The target is antibiotic biosynthesis monooxygenase.

Target sequence: MEYNAAFFGLQEVYFLVLKEEKGEQFALEMLKKVMERTLGKAYTFAGFRKGDPHSFARVVEGRDEAVGLHVEFPEVTERAIVYQFHTDPFPNLKGHVDSEKLDAAYMKFKVEFLLGKDWSYRTTKHLWNGDAYTEHVIEKK

Starting nanobody, numbered sequentially along the chain: QLQLVESGGGLVQAGGSMRLSCAASRNIINYYIGWHRQAPGKQRELVAKIFGTKTDYADSVKGRFTISRDNTKNTVYLQMNSLKVEDTAVYYCAALNLRRAELYWGQGTQVTVSS

Predicted complex (target, then binder):
């Protein structure tokens, strides 16, 4: 699936308008709420086992590919997942918001909803820093 | 609001066949439609899905189950062949519209496969 510029572009413009009108924290909160609604229903339809890293990788990859994001999972084990974005979902937000704050709007939801509160993530590489891909390492605490 | 009603479940002998139907209250052309099942004591799992002409199946049912749709009747079918005792479950129809963030479920229909 090719990157859907219209789909992501509209979200980028809404984020910037909300940031200008109500501030960055409000814009991030609204994006988080949108992600919770859309991703939650997509993952529920796909079917997952909460706490299962293999079902995390399957449903996340399926949704990302459906919207034209190229992602990879080079490692999936009982205690760790390596999750890479080779396509930048929001390229036009670079310079307008911190990458860690932006990614948290959907990464915190993905990890908690699909795996649970005893899992966390950290970002080890990011496209906005000139890396070849963005990489999140998700680990069981 | 979209309503989904499953039908066609019941008792069948192992090796037999059964067709489930999922009737939608309105047009479903822009929906992903899926059949899920839940066996006693197990989590609900997706067994088949369809969007447009694209179909996908769980490994446990590949080659035995076929999902299809009739858009003129707003109905999706699950043809289940070579049924096994482990296929015993409540089967649910689900409809997902990604653009509207809408997810609807039917009430379920019991399929019991006896040996």
């Amino acid at each position: 699936m090719e990157y859907n510029a219209a789909f992501f572009g509209l979200q980028e413009v809404y984020f910037l308008v909300l940031k200008e009108e109500k501030g960055e924290q409000f814009a991030l909160e609204m994006l988080k709420k949108v992600m919770e609604r859309t991703l939650g229903k997509a993952y529920t339809f796909a079917g997952f086992r909460k706490g299962d890293p293999h079902s995390f990788a399957r449903v996340v990859e399926g949704r990302d590919e459906a919207v034209g994001l190229h992602v990879e999972f080079p490692e999936v084990t009982e205690r760790a997942i390596v999750y890479q974005f080779h396509t930048d979902p929001f390229p036009n937000l670079k310079g307008h918001v911190d990458s860690e704050k932006l990614d948290a709007a959907y990464m915190k939801f993905k990890v908690e909803f699909l795996l649970g509160k005893d899992w966390s993530y950290r970002t080890t590489k990011h496209l906005w820093n000139g890396d070849a891909y963005t990489e999140h390492v998700i680990e069981k605490k | 609001q979209l309503q989904l009603v499953e039908s066609g479940g019941g008792l069948v002998q192992a090796g037999g066949s059964m067709r489930l139907s999922c009737a939608a209250s309105r047009n479903i052309i822009n929906y992903y439609i899926g059949w899920h099942r839940q066996a006693p004591g197990k989590q609900r799992e997706l067994v088949a899905k369809i969007f447009g002409t694209k179909t996908d199946y769980a490994d446990s049912v590949k080659g035995r189950f076929t999902i299809s749709r009739d858009n003129t009747k707003n109905t999706v079918y699950l043809q289940m062949n070579s049924l096994k005792v482990e296929d015993t479950a409540v089967y649910y129809c689900a409809a997902l519209n990604l653009r509207r963030a809408e997810l609807y479920w039917g009430q379920g229909t019991q399929v019991t496969v006896s040996s």

All structures and outcomes here are computed predictions, not measurements.

Should Y to F at position 32, in the binder's CDR1, be avoided?

Prediction: No, it boosts modelled binding. Both rings rest against F45, on a target helix, so the mutation removes a hydroxyl while keeping the contact. The site probably prefers a wholly nonpolar ring. This variant becomes the baseline, the design on which the next mutation is made and judged.

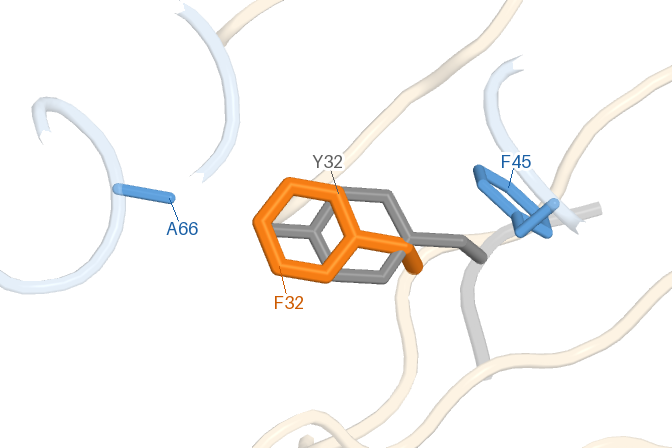
Y to F at binder position 32, with the old side chain gray, the new one orange, and target F45 and A66 blue. Throughout, dashed lines are the polar contacts of just the one model drawn; only those that persist from model to model count as bonds in the text.

Claim: L to F at position 96, in CDR3, makes a better predicted binder than the baseline. Agree or disagree?

Prediction: Disagree; it is expected to bind worse. Either side chain touches target K41, A42 and F45. The larger, stiffer ring gains no partner and may fit this stretch of helix less well. L96 stays.

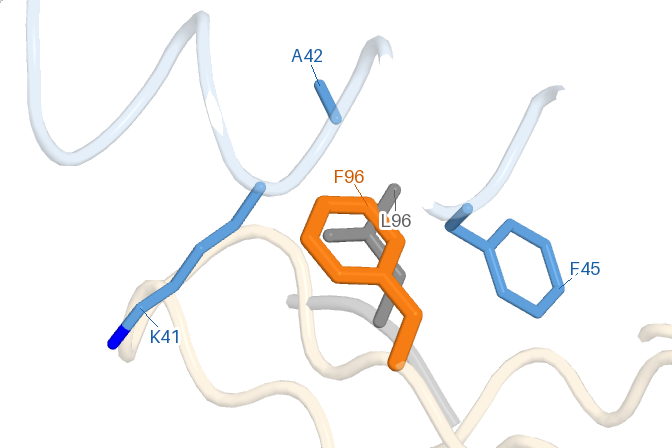
L to F at binder position 96, with target K41, A42 and F45.

How does A to N at position 101, in CDR3, change computed affinity for the target?

Prediction: It probably lowers it sharply. Binder A101 sits against target R37 and T38 and makes a backbone hydrogen bond to K41. N101 keeps that bond and leans on K41, but loses R37 and T38, while binder L96 loses target A42. This suggests there is little room for a larger side chain.

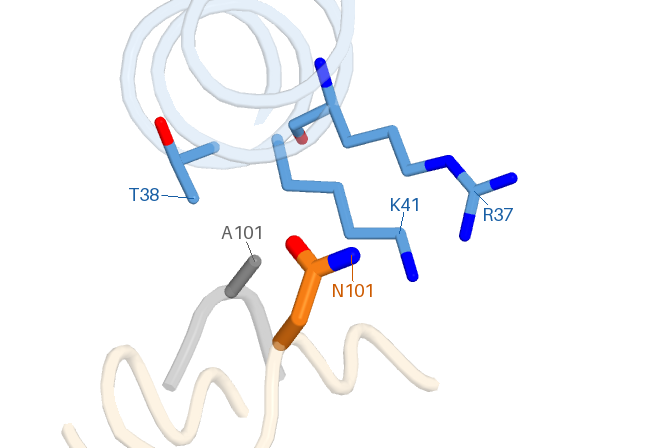
A to N at binder position 101, with target R37, T38 and K41.

Could A to I at position 101 give the binder a tighter modelled hold?

Prediction: No, a much looser hold is expected. I101 touches target R37, T38 and K41, but the backbone hydrogen bond disappears, and binder L96 again loses target A42. Even nonpolar bulk seems to unseat the loop.

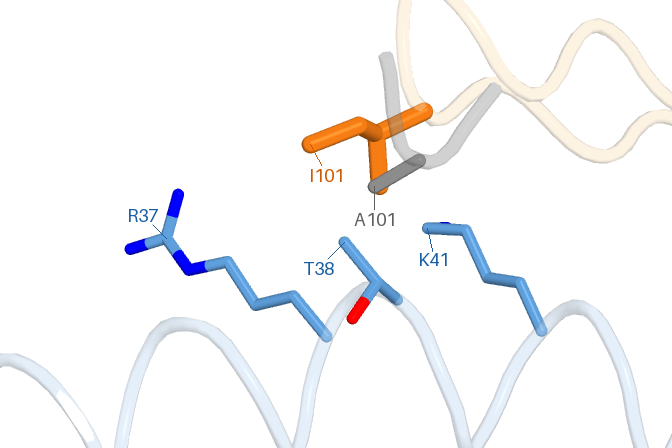
A to I at binder position 101, with target R37, T38 and K41.

Should K to T at position 54, in CDR2, be avoided?

Prediction: Yes, computed binding drops steeply. The mutation removes a positive charge, but neither residue makes a lasting contact with the target, so the contacts do not explain the loss. K54 stays.

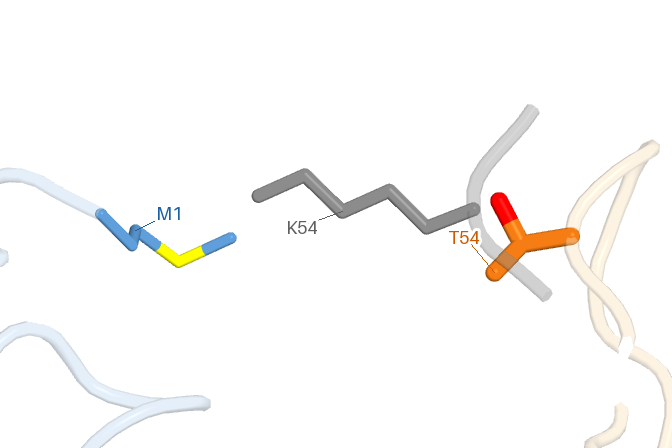
K to T at binder position 54, with target M1.

Claim: A to T at position 101 improves predicted binding over the baseline. Agree or disagree?

Prediction: Disagree; it is modelled to bind far worse. T101 retains the backbone hydrogen bond to target K41 but gives up R37 and T38, and binder L96 parts from target A42. Three larger residues of differing polarity share that last loss, which points to size as the problem. A101 stays.

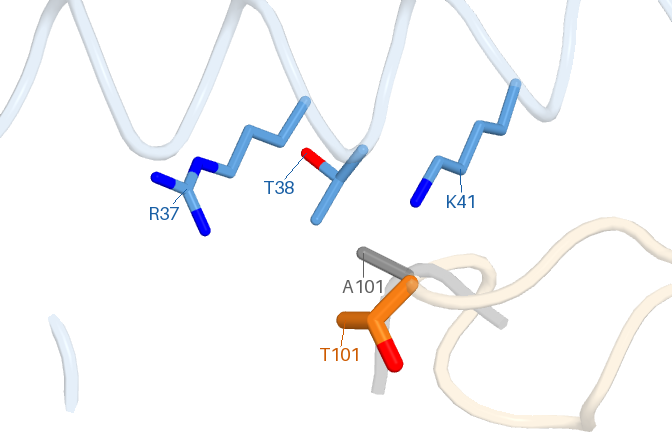
A to T at binder position 101, with target R37, T38 and K41.

How does E to R at position 102, in CDR3, change modelled affinity?

Prediction: It probably lowers it a great deal. Binder E102 only grazes target K41. Reversing its charge near that lysine could cause repulsion, but the variant cannot be placed reliably on the target, so this explanation is tentative.

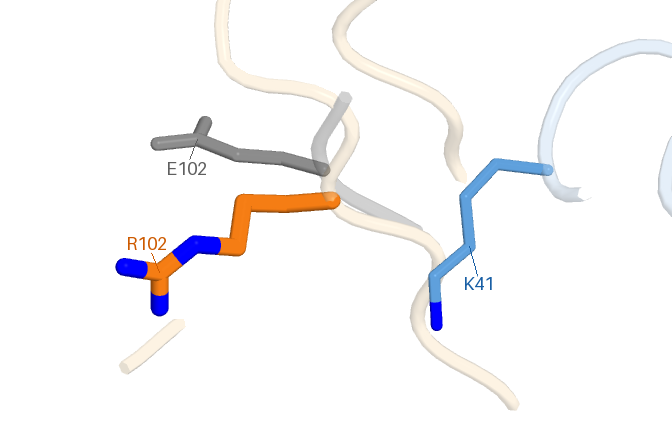
E to R at binder position 102, with target K41.

Could N to D at position 30, in CDR1, tighten the binder's predicted hold?

Prediction: Yes, a tighter hold is expected. Neither residue touches the target consistently, so the contacts offer no explanation, though the added negative charge might act at a distance. D30 joins F32 in the baseline.

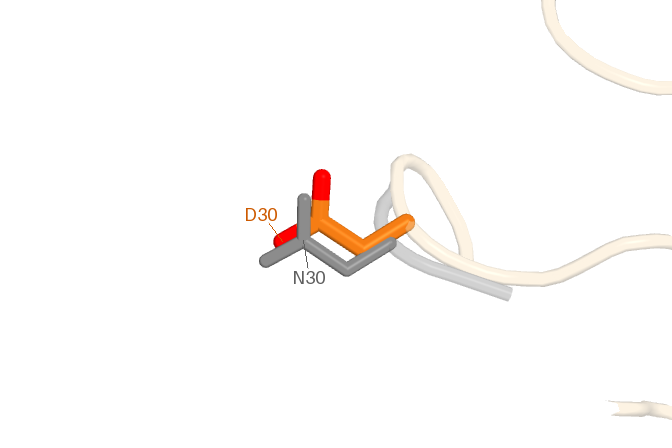
N to D at binder position 30, with no target residue near enough to be drawn.

Should F to H at position 32 be avoided?

Prediction: Yes, modelled binding falls sharply. H32 still meets target F45, but its smaller, polar ring is probably a poorer partner for that nonpolar surface. A baseline contact between binder R99 and target F7 also disappears.

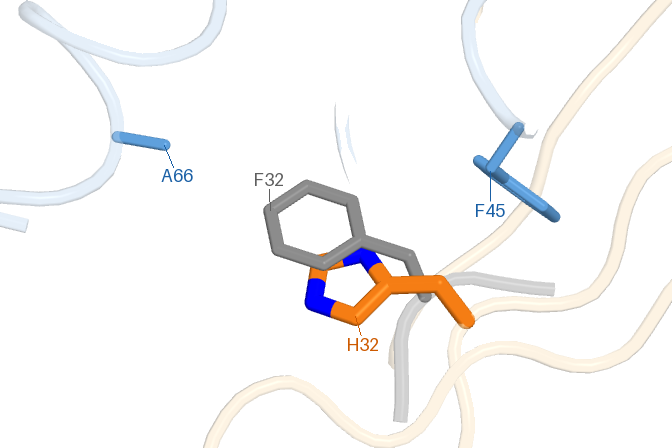
F to H at binder position 32, with target F45 and A66.

Claim: L to S at position 96 gives a better computed binder than the baseline. Agree or disagree?

Prediction: Disagree; it is expected to bind far worse. S96 keeps target F45 but no longer reaches K41 or A42. Elsewhere, binder R99 loses target F7, and binder Q43 picks up target R49. With both serine and phenylalanine behind leucine, the site appears to suit a medium-sized nonpolar side chain.

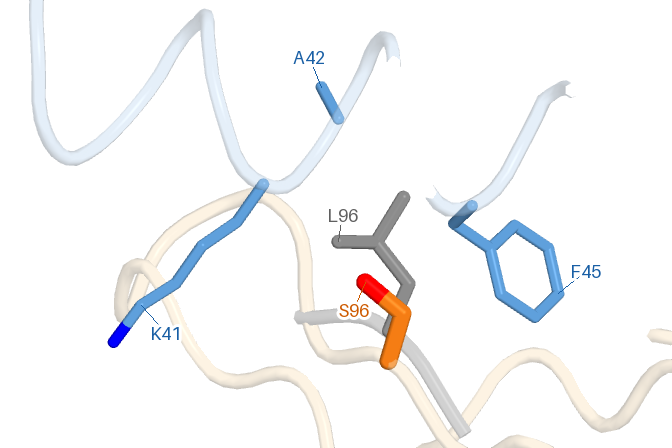
L to S at binder position 96, with target K41, A42 and F45.

How does R to M at position 99, in CDR3, change predicted affinity?

Prediction: It probably raises it. Binder R99 lies against target F7, whereas M99 touches both F7 and N4. A flexible, uncharged side chain plausibly suits the aromatic ring better, and the added contact may help. M99 enters the baseline alongside D30 and F32.

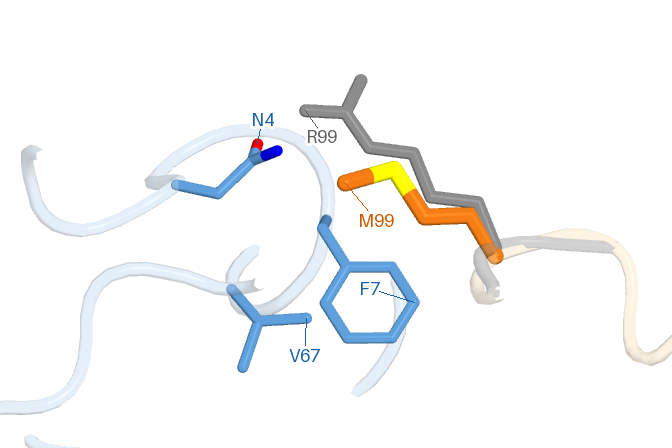
R to M at binder position 99, with target N4, F7 and V67.

Could L to N at position 98, in CDR3, give the binder a tighter computed hold?

Prediction: No, the modelled hold is looser. Binder L98 rests on target A42, and N98 exchanges that contact for a hydrogen bond to target R63. The new bond apparently does not repay the lost nonpolar packing. L98 stays.

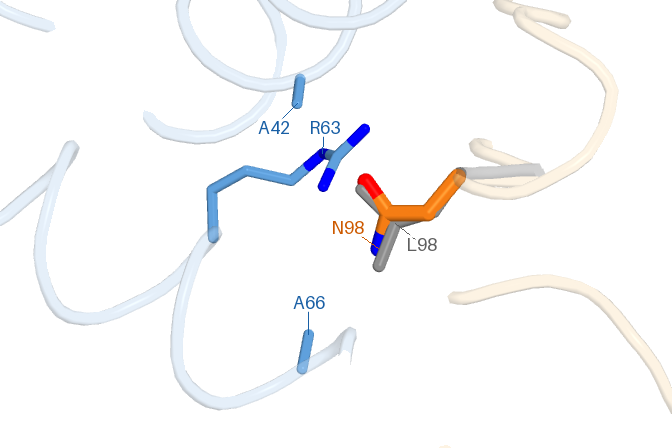
L to N at binder position 98, with target A42, R63 and A66.

Should F to L at position 32 be avoided?

Prediction: Yes, expected binding drops greatly. L32 still touches target F45, but binder K49 no longer does, and binder L98 shifts from target A42 to R63. Nonpolar character alone seems insufficient, and the flat ring may help keep the surrounding contacts in place.

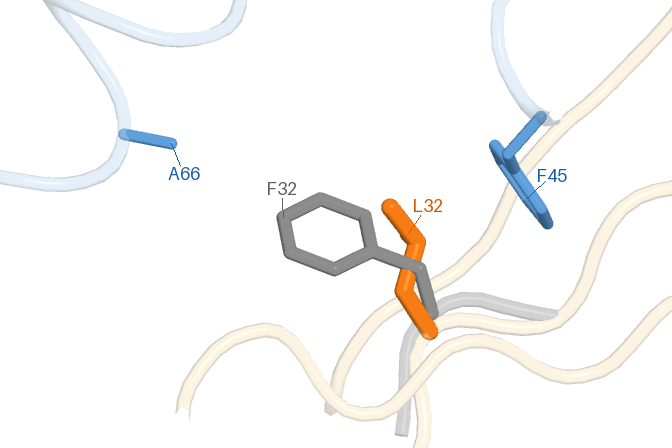
F to L at binder position 32, with target F45 and A66.

Claim: with D30 and M99 now in the baseline, E to R at position 102 improves predicted binding. Agree or disagree?

Prediction: Disagree; it is computed to bind worse. Where E102 brushes target K41, R102 has no stable partner, and binder L98 loses target A42. The penalty is milder than on the earlier baseline, but again fits an unfavorable positive charge near K41. E102 stays.

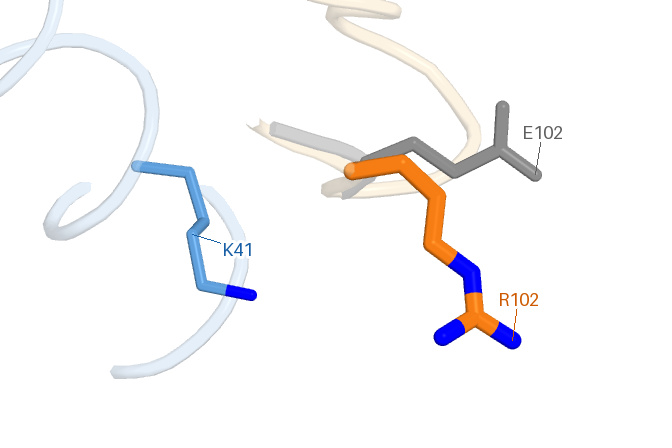
E to R at binder position 102, with target K41.

How does F to Q at position 32 change computed affinity?

Prediction: It probably lowers it. Q32 remains against target F45, but a flexible polar amide likely makes a poorer substitute for contact between two aromatic rings.

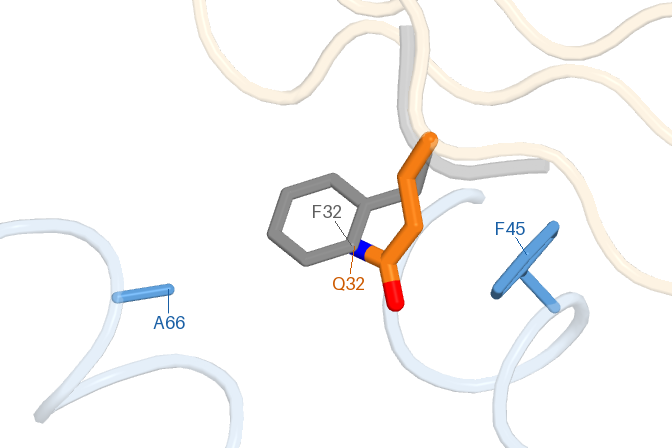
F to Q at binder position 32, with target F45 and A66.

Could A to M at position 94, in CDR3, tighten the modelled hold on the target?

Prediction: No, a far looser hold is expected. Both residues touch target F45, and methionine adds no new partner. Several binder side chains already surround that ring, so a long one here probably crowds it. A94 stays.

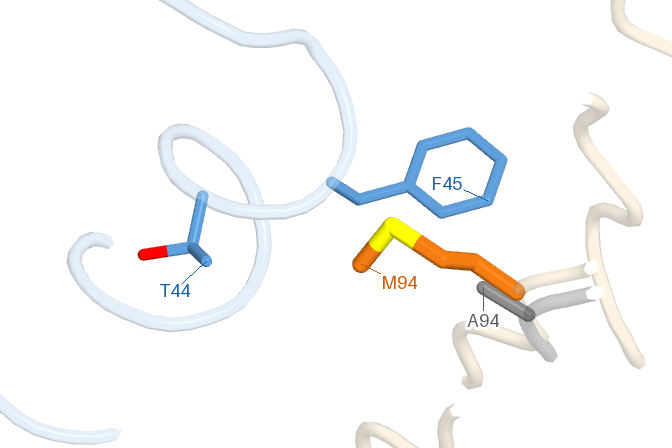
A to M at binder position 94, with target T44 and F45.

Should F to V at position 32 be avoided?

Prediction: Yes, computed binding drops. V32 keeps a contact with target F45, while binder L98 leaves target A42 and forms a backbone hydrogen bond to target R63. The short side chain probably covers F45 less well than a ring does. The contacts do not establish why valine and glutamine cost less than leucine and histidine. F32 stays.

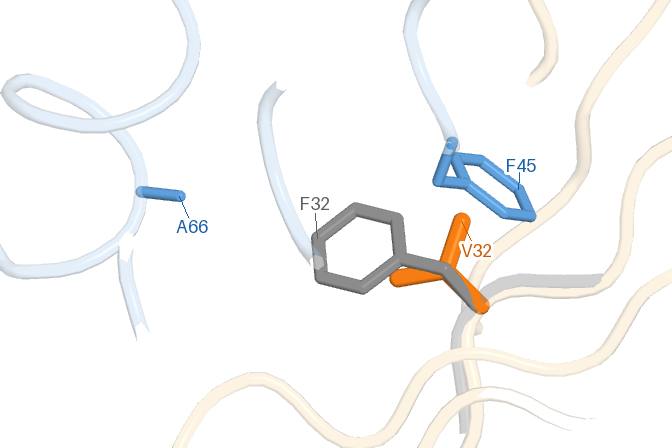
F to V at binder position 32, with target F45 and A66.

The best design overall carries N to D at position 30, Y to F at position 32 and R to M at position 99. It is predicted to bind far better than the start, and its interface is modelled with confidence.

Final sequence: QLQLVESGGGLVQAGGSMRLSCAASRNIIDYFIGWHRQAPGKQRELVAKIFGTKTDYADSVKGRFTISRDNTKNTVYLQMNSLKVEDTAVYYCAALNLMRAELYWGQGTQVTVSS

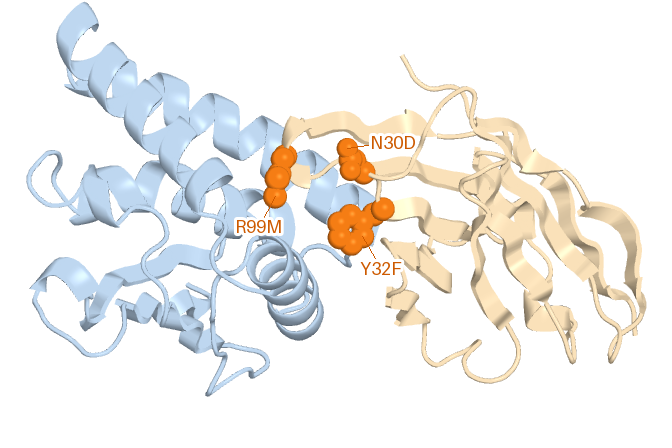
The final complex, with the target pale blue, the binder pale orange, and the mutated side chains D30, F32 and M99 as orange spheres.

The predictions favor a binder that fits closely around target F45 and its helix. Binder F32, H36, K49, A94, L96 and L103 all touch that residue, and H36 also hydrogen bonds to its backbone. In the framework, binder L46 meets target A46, and binder Q43 hydrogen bonds to the backbone of target F48. Positions 36, 43, 46, 49 and 103 are not varied, so their preferences remain open.

Among the binder residues compared, the predictions favor a nonpolar aromatic ring at 32, leucine at 96 and 98 against target A42, and methionine at 99 against target N4 and F7. They favor alanine at 94 and 101, where space appears tight. They also prefer D30, K54 and E102, despite little or no direct contact. The changes to avoid, on these predictions, are added bulk at 94 or 101, a polar or nonaromatic residue at 32, a ring or a small polar residue at 96, asparagine at 98, threonine at 54 and arginine at 102.